# An antibody Fv against a charged surface of an MmcQ-like protein

A lysine near the C terminus of the target, an MmcQ-like protein from Bacteroidota, projects from a helix and meets both chains of an antibody Fv. Around it lie further basic residues, glutamates and a few nonpolar side chains.

Target sequence: MNIETFRGFCLTLPHTTEDMPFGEDFLVFRIANRIFALINLNRVPMSVSLKCEPERAIELREQYPDKIVAGYHLNKKHWNTVFLESLPEALIKEMVQHSYEQVLAKVPKKEREALGV

Starting Fv: VH: QVQLVESGGGVVRPGRSLRLSCAASGFTFSDYDMNWVRQAPGKGLEWVAYINPDSSLIMYRDSVKGRFTISRDDSKNTLYLQMNSLRTEDTAVYYCARELEFDVNGKAFYTRIDVWGLGTTVTVSS VL: DIVMTQSPLSLSVTPGEPASISCRSSQSLLDSEGYSSLDWYLQKPGHSPQLLIYLASRRYSGVPDRFSGSGSGTEYTLKISRVEAEDVGVYYCMQRDLFPLTFGQGTKLEIK

Predicted starting complex, target first:
Amino acid sequence: MNIETFRGFCLTLPHTTEDMPFGEDFLVFRIANRIFALINLNRVPMSVSLKCEPERAIELREQYPDKIVAGYHLNKKHWNTVFLESLPEALIKEMVQHSYEQVLAKVPKKEREALGV
Amino acid sequence: QVQLVESGGGVVRPGRSLRLSCAASGFTFSDYDMNWVRQAPGKGLEWVAYINPDSSLIMYRDSVKGRFTISRDDSKNTLYLQMNSLRTEDTAVYYCARELEFDVNGKAFYTRIDVWGLGTTVTVSS
Amino acid sequence: DIVMTQSPLSLSVTPGEPASISCRSSQSLLDSEGYSSLDWYLQKPGHSPQLLIYLASRRYSGVPDRFSGSGSGTEYTLKISRVEAEDVGVYYCMQRDLFPLTFGQGTKLEIK
Repeated sequence: MNIETFRGFCLTLPHTTEDMPFGEDFLVFRIANRIFALINLNRVPMSVSLKCEPERAIELREQYPDKIVAGYHLNKKHWNTVFLESLPEALIKEMVQHSYEQVLAKVPKKEREALGV
Repeated sequence: QVQLVESGGGVVRPGRSLRLSCAASGFTFSDYDMNWVRQAPGKGLEWVAYINPDSSLIMYRDSVKGRFTISRDDSKNTLYLQMNSLRTEDTAVYYCARELEFDVNGKAFYTRIDVWGLGTTVTVSS
Repeated sequence: DIVMTQSPLSLSVTPGEPASISCRSSQSLLDSEGYSSLDWYLQKPGHSPQLLIYLASRRYSGVPDRFSGSGSGTEYTLKISRVEAEDVGVYYCMQRDLFPLTFGQGTKLEIK
């Protein structure tokens, strides 16, 4: 999956916004102002940071040991780094959806209800 | 010292416009949700509008929707309320109030509205 | 909209005696994690509101321990164990469970 396809999929998720809060180096995707996906634009091979339930994060790292690794500079319990070019597109989309849902579940109730999600 | 100071209130006729400002100091303004709350003379508190940090969620009470616009300029640490088509029932003291998000159990975020400004008075009369 | 109903609307208390203020919501404020987004404020005469209690029972920083909050579901109580002269003002409950945010009518506390 290339960066344009990845970006396009993230933006299909309800109320998703994108911004570059760290200058030109990172593109982030947010729901209700919370990051659910982060791309380092200067990294090769291309990878993204995604939030994951802790037990599932461990299972994914064990199943794909060189393709899904613990998040660098992020809470390793809850974040994975995912190398986009070496994984099935359907799996990447599922992991993006999971990250979105994990972040959204922590959003205060009044905000979730206002967004209709 | 955490402080919120409203300005821009005044006396206007119905149908006119006012813009309220709320100057924030003593905290990282860009991290906070912000609210406007009003209080008519001798009456209780009434929530008016809400804006989150990146302005991706904005909410209004029904009676001001379409007439009032909440906005923020994080580079100036300032919250705004543009009030158009003012009515006599909009007469009130207007407070800005900050809303802090926090994690209490690791499973969900909660908030509290913890600091209120001094208020600015809006009077709409013919 | 969630309607918040306070009682009593006025309360006159002898200094040093306890006070109790009730707040009822038109629907449950209790979430699946066991928390209620219900806050209590005091507005002293001539001042803006100040936060006393959040999440039904949590005391805000700097609030004396004579203030306590309790309740769940649709019924909430603010208690002052020993009222002092500085406690005079109007007390409001507010729900933050759903937009629009809504307040009770207020309870005016006076000293006898």

Residues are numbered sequentially along each chain. Antibody residues carry the prefix VH or VL, and all others, including that lysine, Lys110, belong to the target. The structures described here are models, so every effect on binding is a prediction rather than a measurement. Each candidate is built from the best design so far, initially the starting Fv, and compared with it.

## CDR-H2 and the flank of CDR-H3

The first candidate, VH p.Leu57His, is predicted to diminish binding greatly. In the starting design, this CDR-H2 leucine rests against Glu111, Ala114 and Leu115 on the target's C-terminal helix. The histidine variant yields no reliable model of the complex, so its contacts are unknown, but a polar ring probably suits this largely nonpolar spot less well. The leucine stays.

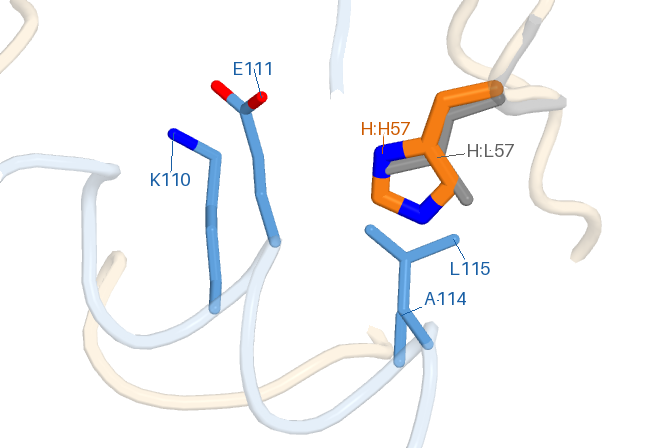
VH p.Leu57His is overlaid on the earlier pose near Lys110, Glu111, Ala114 and Leu115, with the old side chain gray, the new one orange and target residues blue. Throughout, dashed lines are the polar contacts of just the one model drawn; the text goes by what most predictions agree on, which may be fewer bonds.

With VH p.Tyr50Ile, computed binding goes down sharply. The tyrosine, also in CDR-H2, forms a hydrogen bond with Glu111. Isoleucine is shorter and has no side-chain donor, which may explain the loss, although the variant cannot be placed on the target with confidence. The edit is dropped.

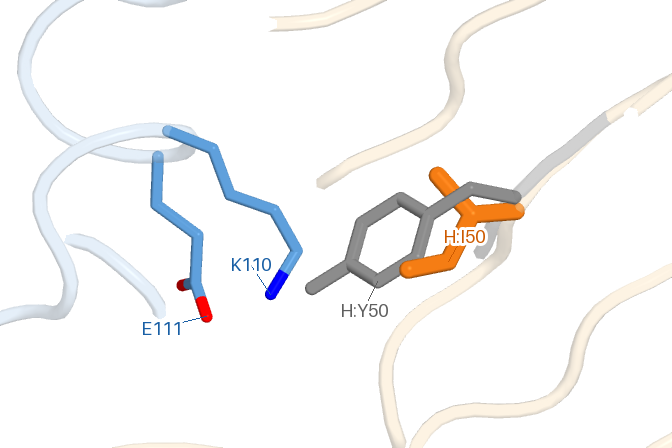
VH p.Tyr50Ile is superimposed on the earlier pose beside target Lys110 and Glu111.

In CDR-H3, VH p.Phe109Val underperforms in silico. The phenylalanine lies against Lys106 and Pro108, while its backbone hydrogen-bonds to that of Lys106. No dependable arrangement emerges for valine. Its small, branched side chain plausibly covers less of this surface and offers no polar interaction in return, and it is not kept.

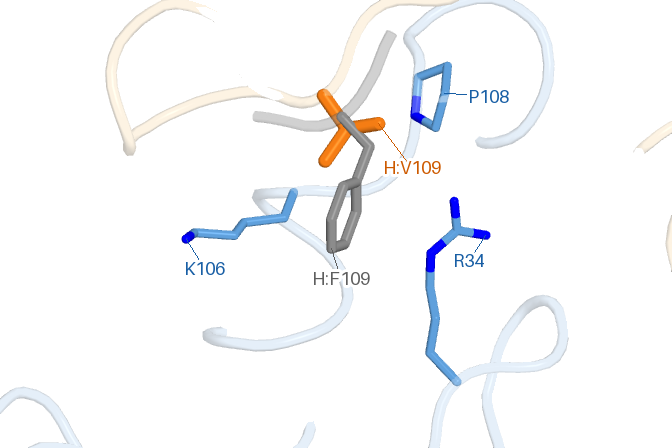
VH p.Phe109Val is shown with target Arg34, Lys106 and Pro108.

At the same position, VH p.Phe109Glu makes predicted binding much weaker. The ring that covers Lys106 and Pro108 is gone, and where the glutamate settles is uncertain. An acid might be expected to suit the nearby lysine, so the contacts do not fully explain the size of the loss. The starting Fv remains the best design so far.

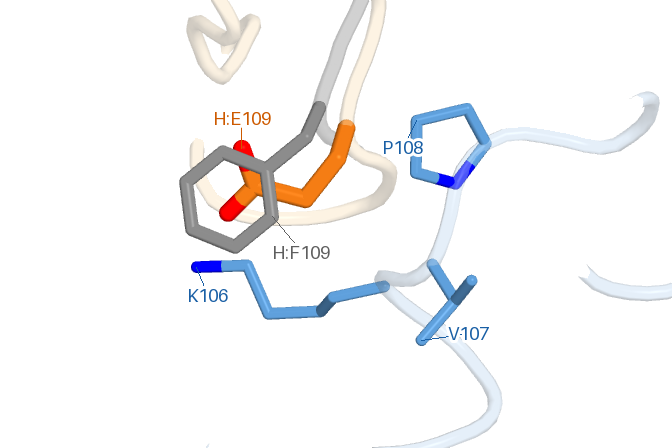
VH p.Phe109Glu appears alongside target Lys106, Val107 and Pro108.

The CDR-H2 pair VH p.Tyr50Ser + VH p.Ser56Arg underperforms in silico by a wide margin. The former edit removes the tyrosine that bonds to Glu111, and the latter puts a long cation where serine only grazes Thr17, Ala32 and Asn33. The resulting complex is too uncertain to interpret, and this candidate cannot apportion the loss between its edits. Neither is carried forward.

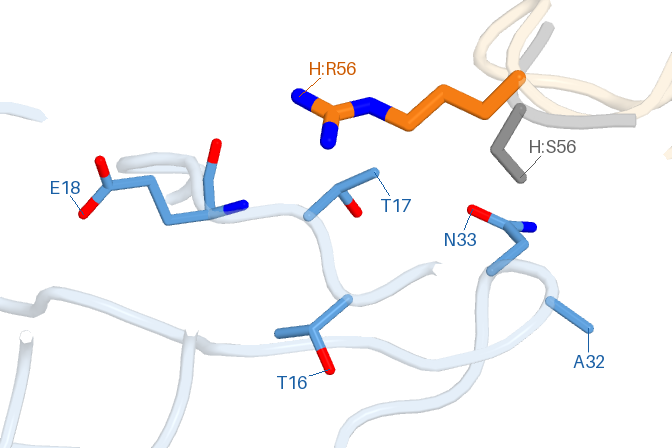
VH p.Ser56Arg is laid over the earlier pose near target Thr16, Thr17, Glu18, Ala32 and Asn33.

Computed binding also goes down steeply with VH p.Pro53Leu. This proline sits against Asn33 in a target loop, whereas the leucine variant has no well-defined placement. Because proline restricts the backbone, its replacement may alter the shape of CDR-H2 as well as the local fit. Proline is retained.

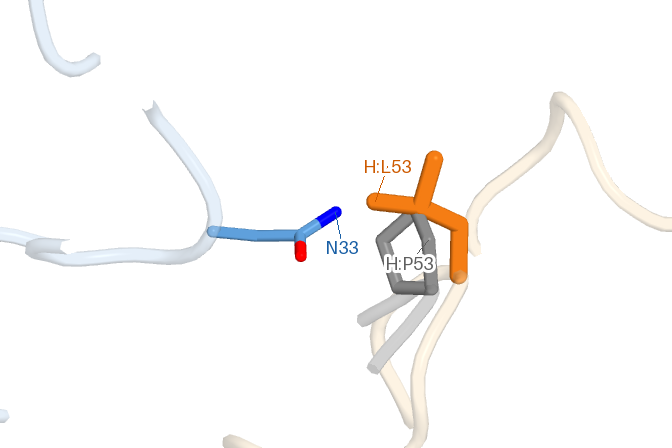
VH p.Pro53Leu is shown next to target Asn33.

For VH p.Pro53Ala + VH p.Thr111Leu, predicted binding is far weaker. Besides the proline facing Asn33, this candidate gives up a CDR-H3 threonine that touches Pro108 and hydrogen-bonds to Lys110. A leucine side chain is bulkier and cannot form that bond. With no trustworthy model of the new contacts, either edit or both could be responsible, and both are discarded.

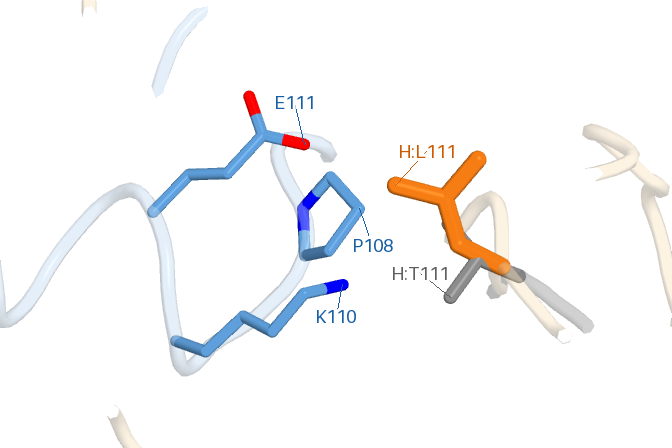
VH p.Thr111Leu is overlaid on the earlier pose with target Pro108, Lys110 and Glu111.

## The charged centre and its rim

The candidate VH p.Glu101Leu + VL p.Phe99Glu is predicted to diminish binding severely. VH Glu101 in CDR-H3 forms a salt bridge with Arg34, though it also lies near the like-charged Glu111. VL Phe99 in CDR-L3 rests on Lys110 and Ala114. The variant's geometry is unresolved, but removing an ion pair while making a nonpolar contact charged could harm both sites. The starting design is kept.

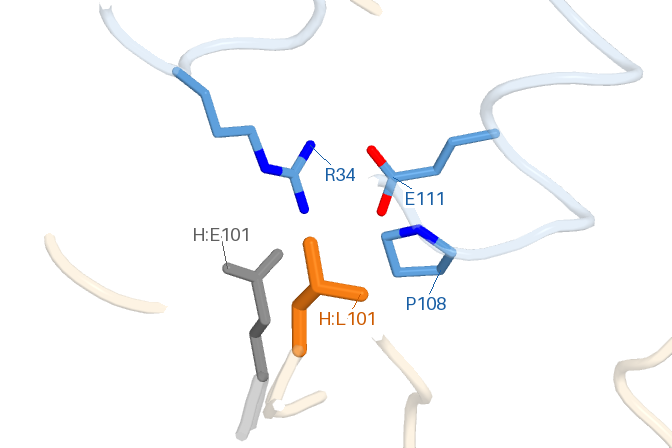
VH p.Glu101Leu is superimposed on the earlier pose among target Arg34, Pro108 and Glu111.

In CDR-H1, VH p.Asp33Lys is predicted to boost binding. The original aspartate holds a negative charge close to Glu111. Lysine instead lies along that glutamate and forms a salt bridge with it, so the gain most likely comes from turning repulsion into attraction. Elsewhere, VH Phe109 now touches Arg34, and the acidic VH Glu99 comes near Glu111. This candidate becomes the best design so far.

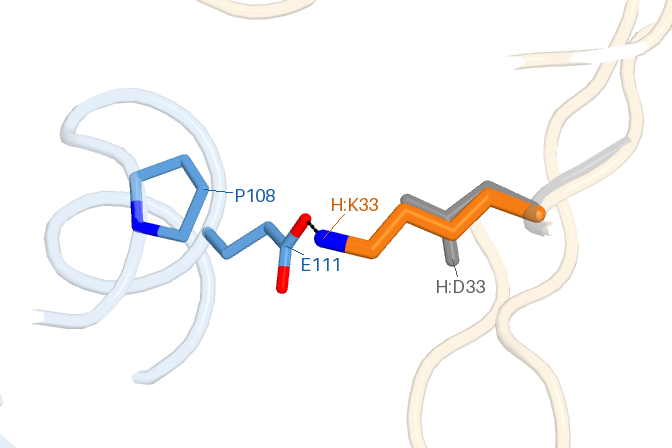
VH p.Asp33Lys is shown with target Pro108 and Glu111.

On that background, VH p.Glu99Asp + VL p.Asp97Leu sends computed binding far down. VH Glu99 in CDR-H3 pairs with the charge of Lys110. VL Asp97 in CDR-L3 lies against Lys109, forms a salt bridge with it and shares a backbone hydrogen bond with Lys110. The variant gives no credible pose. A shorter acid may fall short of Lys110, and leucine cannot balance the charge of Lys109, but these effects are not separated. Both original acids stay.

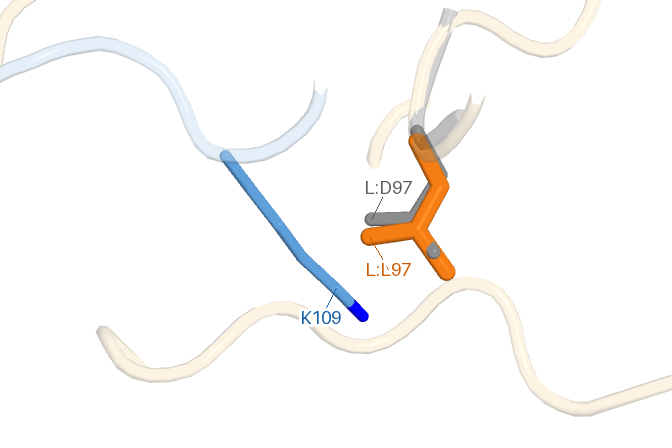
VL p.Asp97Leu is laid over the earlier pose beside target Lys109.

Predicted binding is weaker with VH p.Ser56Arg + VL p.Arg58Lys. At VH position 56, arginine settles against Thr17, where serine merely brushes Thr17, Ala32 and Asn33. VL position 58, in CDR-L2, makes no consistent contact with the target as either residue. These contacts do not account for the decline, and they show that added contact need not improve a design. The pair is set aside.

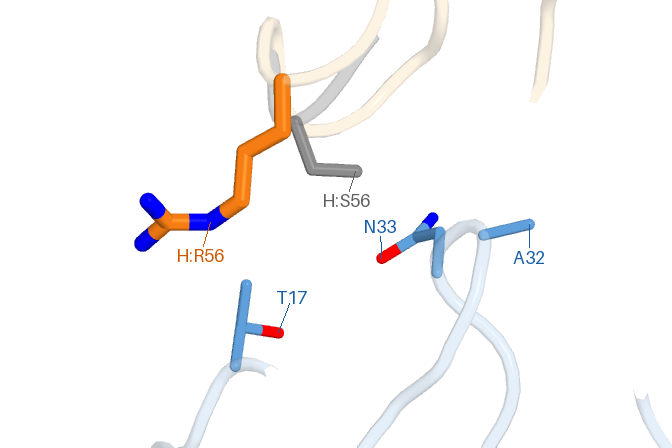
VH p.Ser56Arg appears with target Thr17, Ala32 and Asn33.

The charge reversal VH p.Glu101Arg underperforms heavily in silico. Glutamate here is paired with Arg34 but close to Glu111. Arginine could in principle relieve the repulsion from Glu111, yet it would sacrifice the salt bridge and face another cation. Although its actual position is uncertain, the result suggests that pairing with Arg34 matters more. Glutamate is retained.

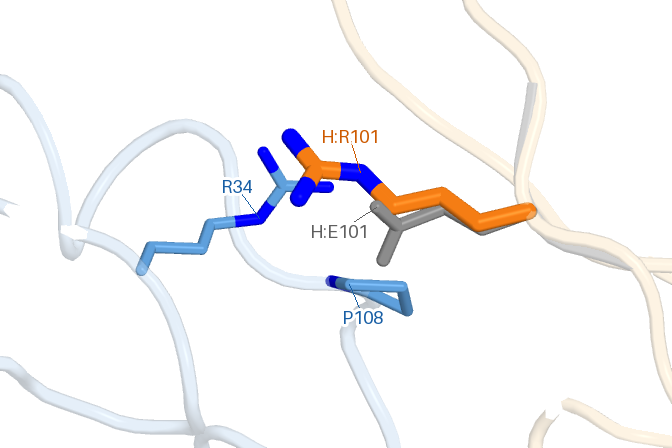
VH p.Glu101Arg is overlaid on the earlier pose near target Arg34 and Pro108.

With VH p.Tyr50Asn, predicted binding is much weaker, and the edit is dropped. In the best design so far, the tyrosine both leans on Glu111 and hydrogen-bonds to it, while the asparagine variant cannot be positioned reliably. Asparagine can donate a hydrogen bond but is much shorter. Taken with the isoleucine result, this suggests that the site needs reach and a polar tip together.

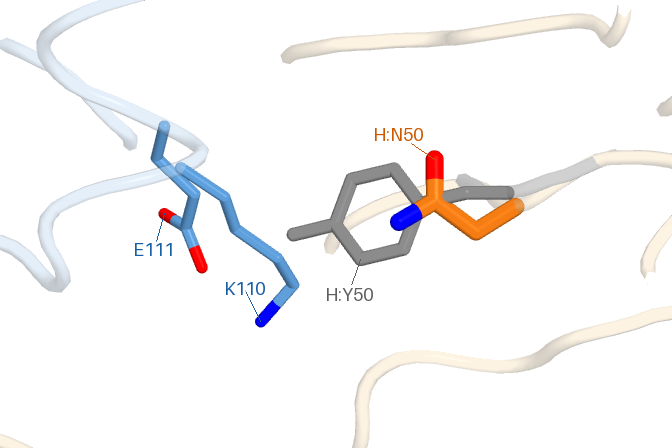
VH p.Tyr50Asn is superimposed on the earlier pose with target Lys110 and Glu111.

Computed binding goes down markedly for VH p.Glu101Trp, which is likewise not kept. The large, neutral indole cannot replace the salt bridge to Arg34, and the model leaves its own contacts in doubt. As with arginine, removing the acid from the vicinity of Glu111 does not appear to repay the lost pairing.

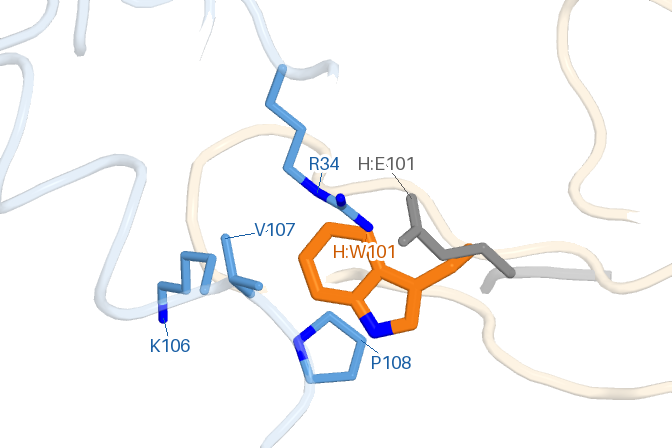
VH p.Glu101Trp is shown among target Arg34, Lys106, Val107 and Pro108.

## CDR-H3 and CDR-L3 along the basic patch

The candidate VH p.Phe109Asp outperforms the best design so far in silico and takes its place. Before the edit, phenylalanine lies against Arg34, Lys106 and Pro108. Aspartate forms salt bridges with Arg34 and Lys106 while keeping the backbone hydrogen bond to Lys106 and the contact with Pro108. In addition, VH Lys107 gains a backbone hydrogen bond to Lys106, and VH Glu101 is no longer close to Glu111.

Charge pairing probably contributes, but charge alone cannot explain why glutamate fares so poorly here. The shorter aspartate may hold its carboxylate at a more suitable distance. However, the glutamate candidate lacks VH Lys33, so side-chain length and background cannot be disentangled.

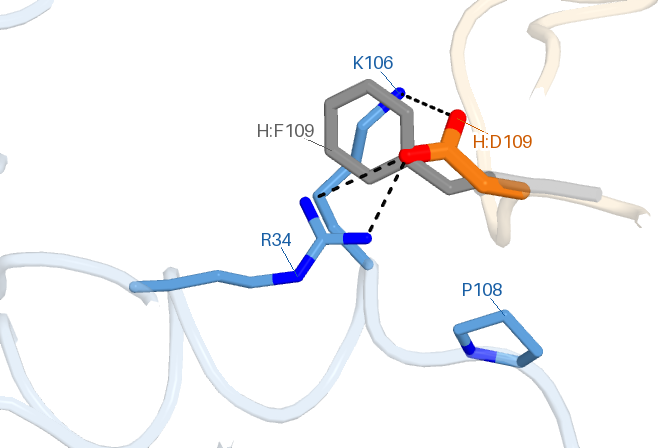
VH p.Phe109Asp appears beside target Arg34, Lys106 and Pro108.

With VH p.Ala108Ile + VL p.Arg96Asn, computed binding goes up, and both edits are carried forward. The CDR-H3 alanine only skims Ala105, Lys106, Val107 and Arg112, and isoleucine remains just as peripheral while also reaching Pro108. In CDR-L3, an arginine that scarcely meets Lys110 gives way to an asparagine that hydrogen-bonds to it. A neutral acceptor plausibly suits this lysine better than another cation, but neither edit is tested alone.

The surroundings also shift. VL Leu98 regains the contact with Lys109 that it has in the starting Fv, and VH Glu101 is again near Glu111. Meanwhile, Lys106 loses its salt bridge with VH Asp103 and its hydrogen bonds to the backbone of VH Gly106 and VH Lys107.

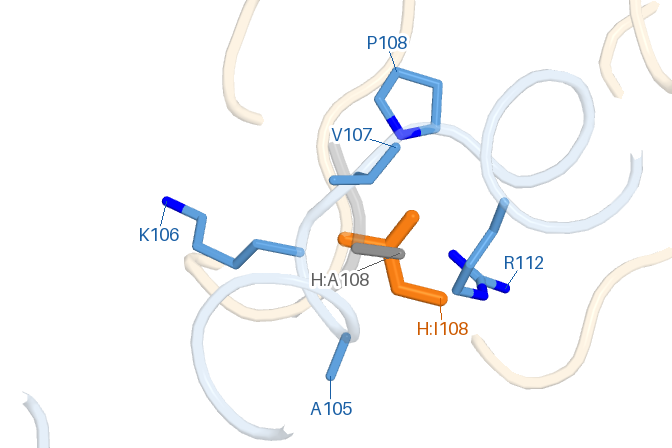
VH p.Ala108Ile is shown with target Ala105, Lys106, Val107, Pro108 and Arg112.

## The interface as a whole

The best design overall carries VH p.Asp33Lys + VH p.Ala108Ile + VH p.Phe109Asp + VL p.Arg96Asn. Its predicted binding is far stronger than that of the starting Fv, and its interface is modelled with confidence.

Final Fv: VH: QVQLVESGGGVVRPGRSLRLSCAASGFTFSDYKMNWVRQAPGKGLEWVAYINPDSSLIMYRDSVKGRFTISRDDSKNTLYLQMNSLRTEDTAVYYCARELEFDVNGKIDYTRIDVWGLGTTVTVSS VL: DIVMTQSPLSLSVTPGEPASISCRSSQSLLDSEGYSSLDWYLQKPGHSPQLLIYLASRRYSGVPDRFSGSGSGTEYTLKISRVEAEDVGVYYCMQNDLFPLTFGQGTKLEIK

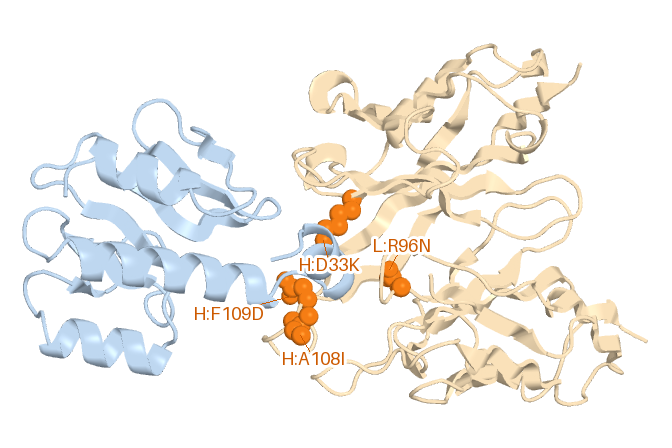
The final complex is shown whole, with the target pale blue, the Fv pale orange and the side chains that differ from the start as orange spheres.

The predictions favor a binder that matches this target's charges locally. Glu111 is best met by a cation at VH 33 and a long hydrogen-bond donor, tyrosine, at VH 50. Arg34 and Lys106 call for acids, specifically glutamate at VH 101 and aspartate at VH 109. Lys110 is held by VH Glu99 and the neutral polar side chains of VH Thr111 and VL Asn96, with the ring of VL Phe99 alongside, while VL Asp97 pairs with Lys109. Support for these positions around Lys109 and Lys110 is less direct, since they change only in combined edits.

At the edges, the models prefer an aliphatic side chain at VH 57 against the helix and proline at VH 53 against Asn33. They argue against shortening VH Tyr50, removing the acid at VH 101, or placing histidine at VH 57 or leucine at VH 53. They also caution against treating aspartate and glutamate as interchangeable. Reversing a charge that faces its like is favored at VH 33, where no salt bridge is given up, and disfavored at VH 101, where the acid already has a partner.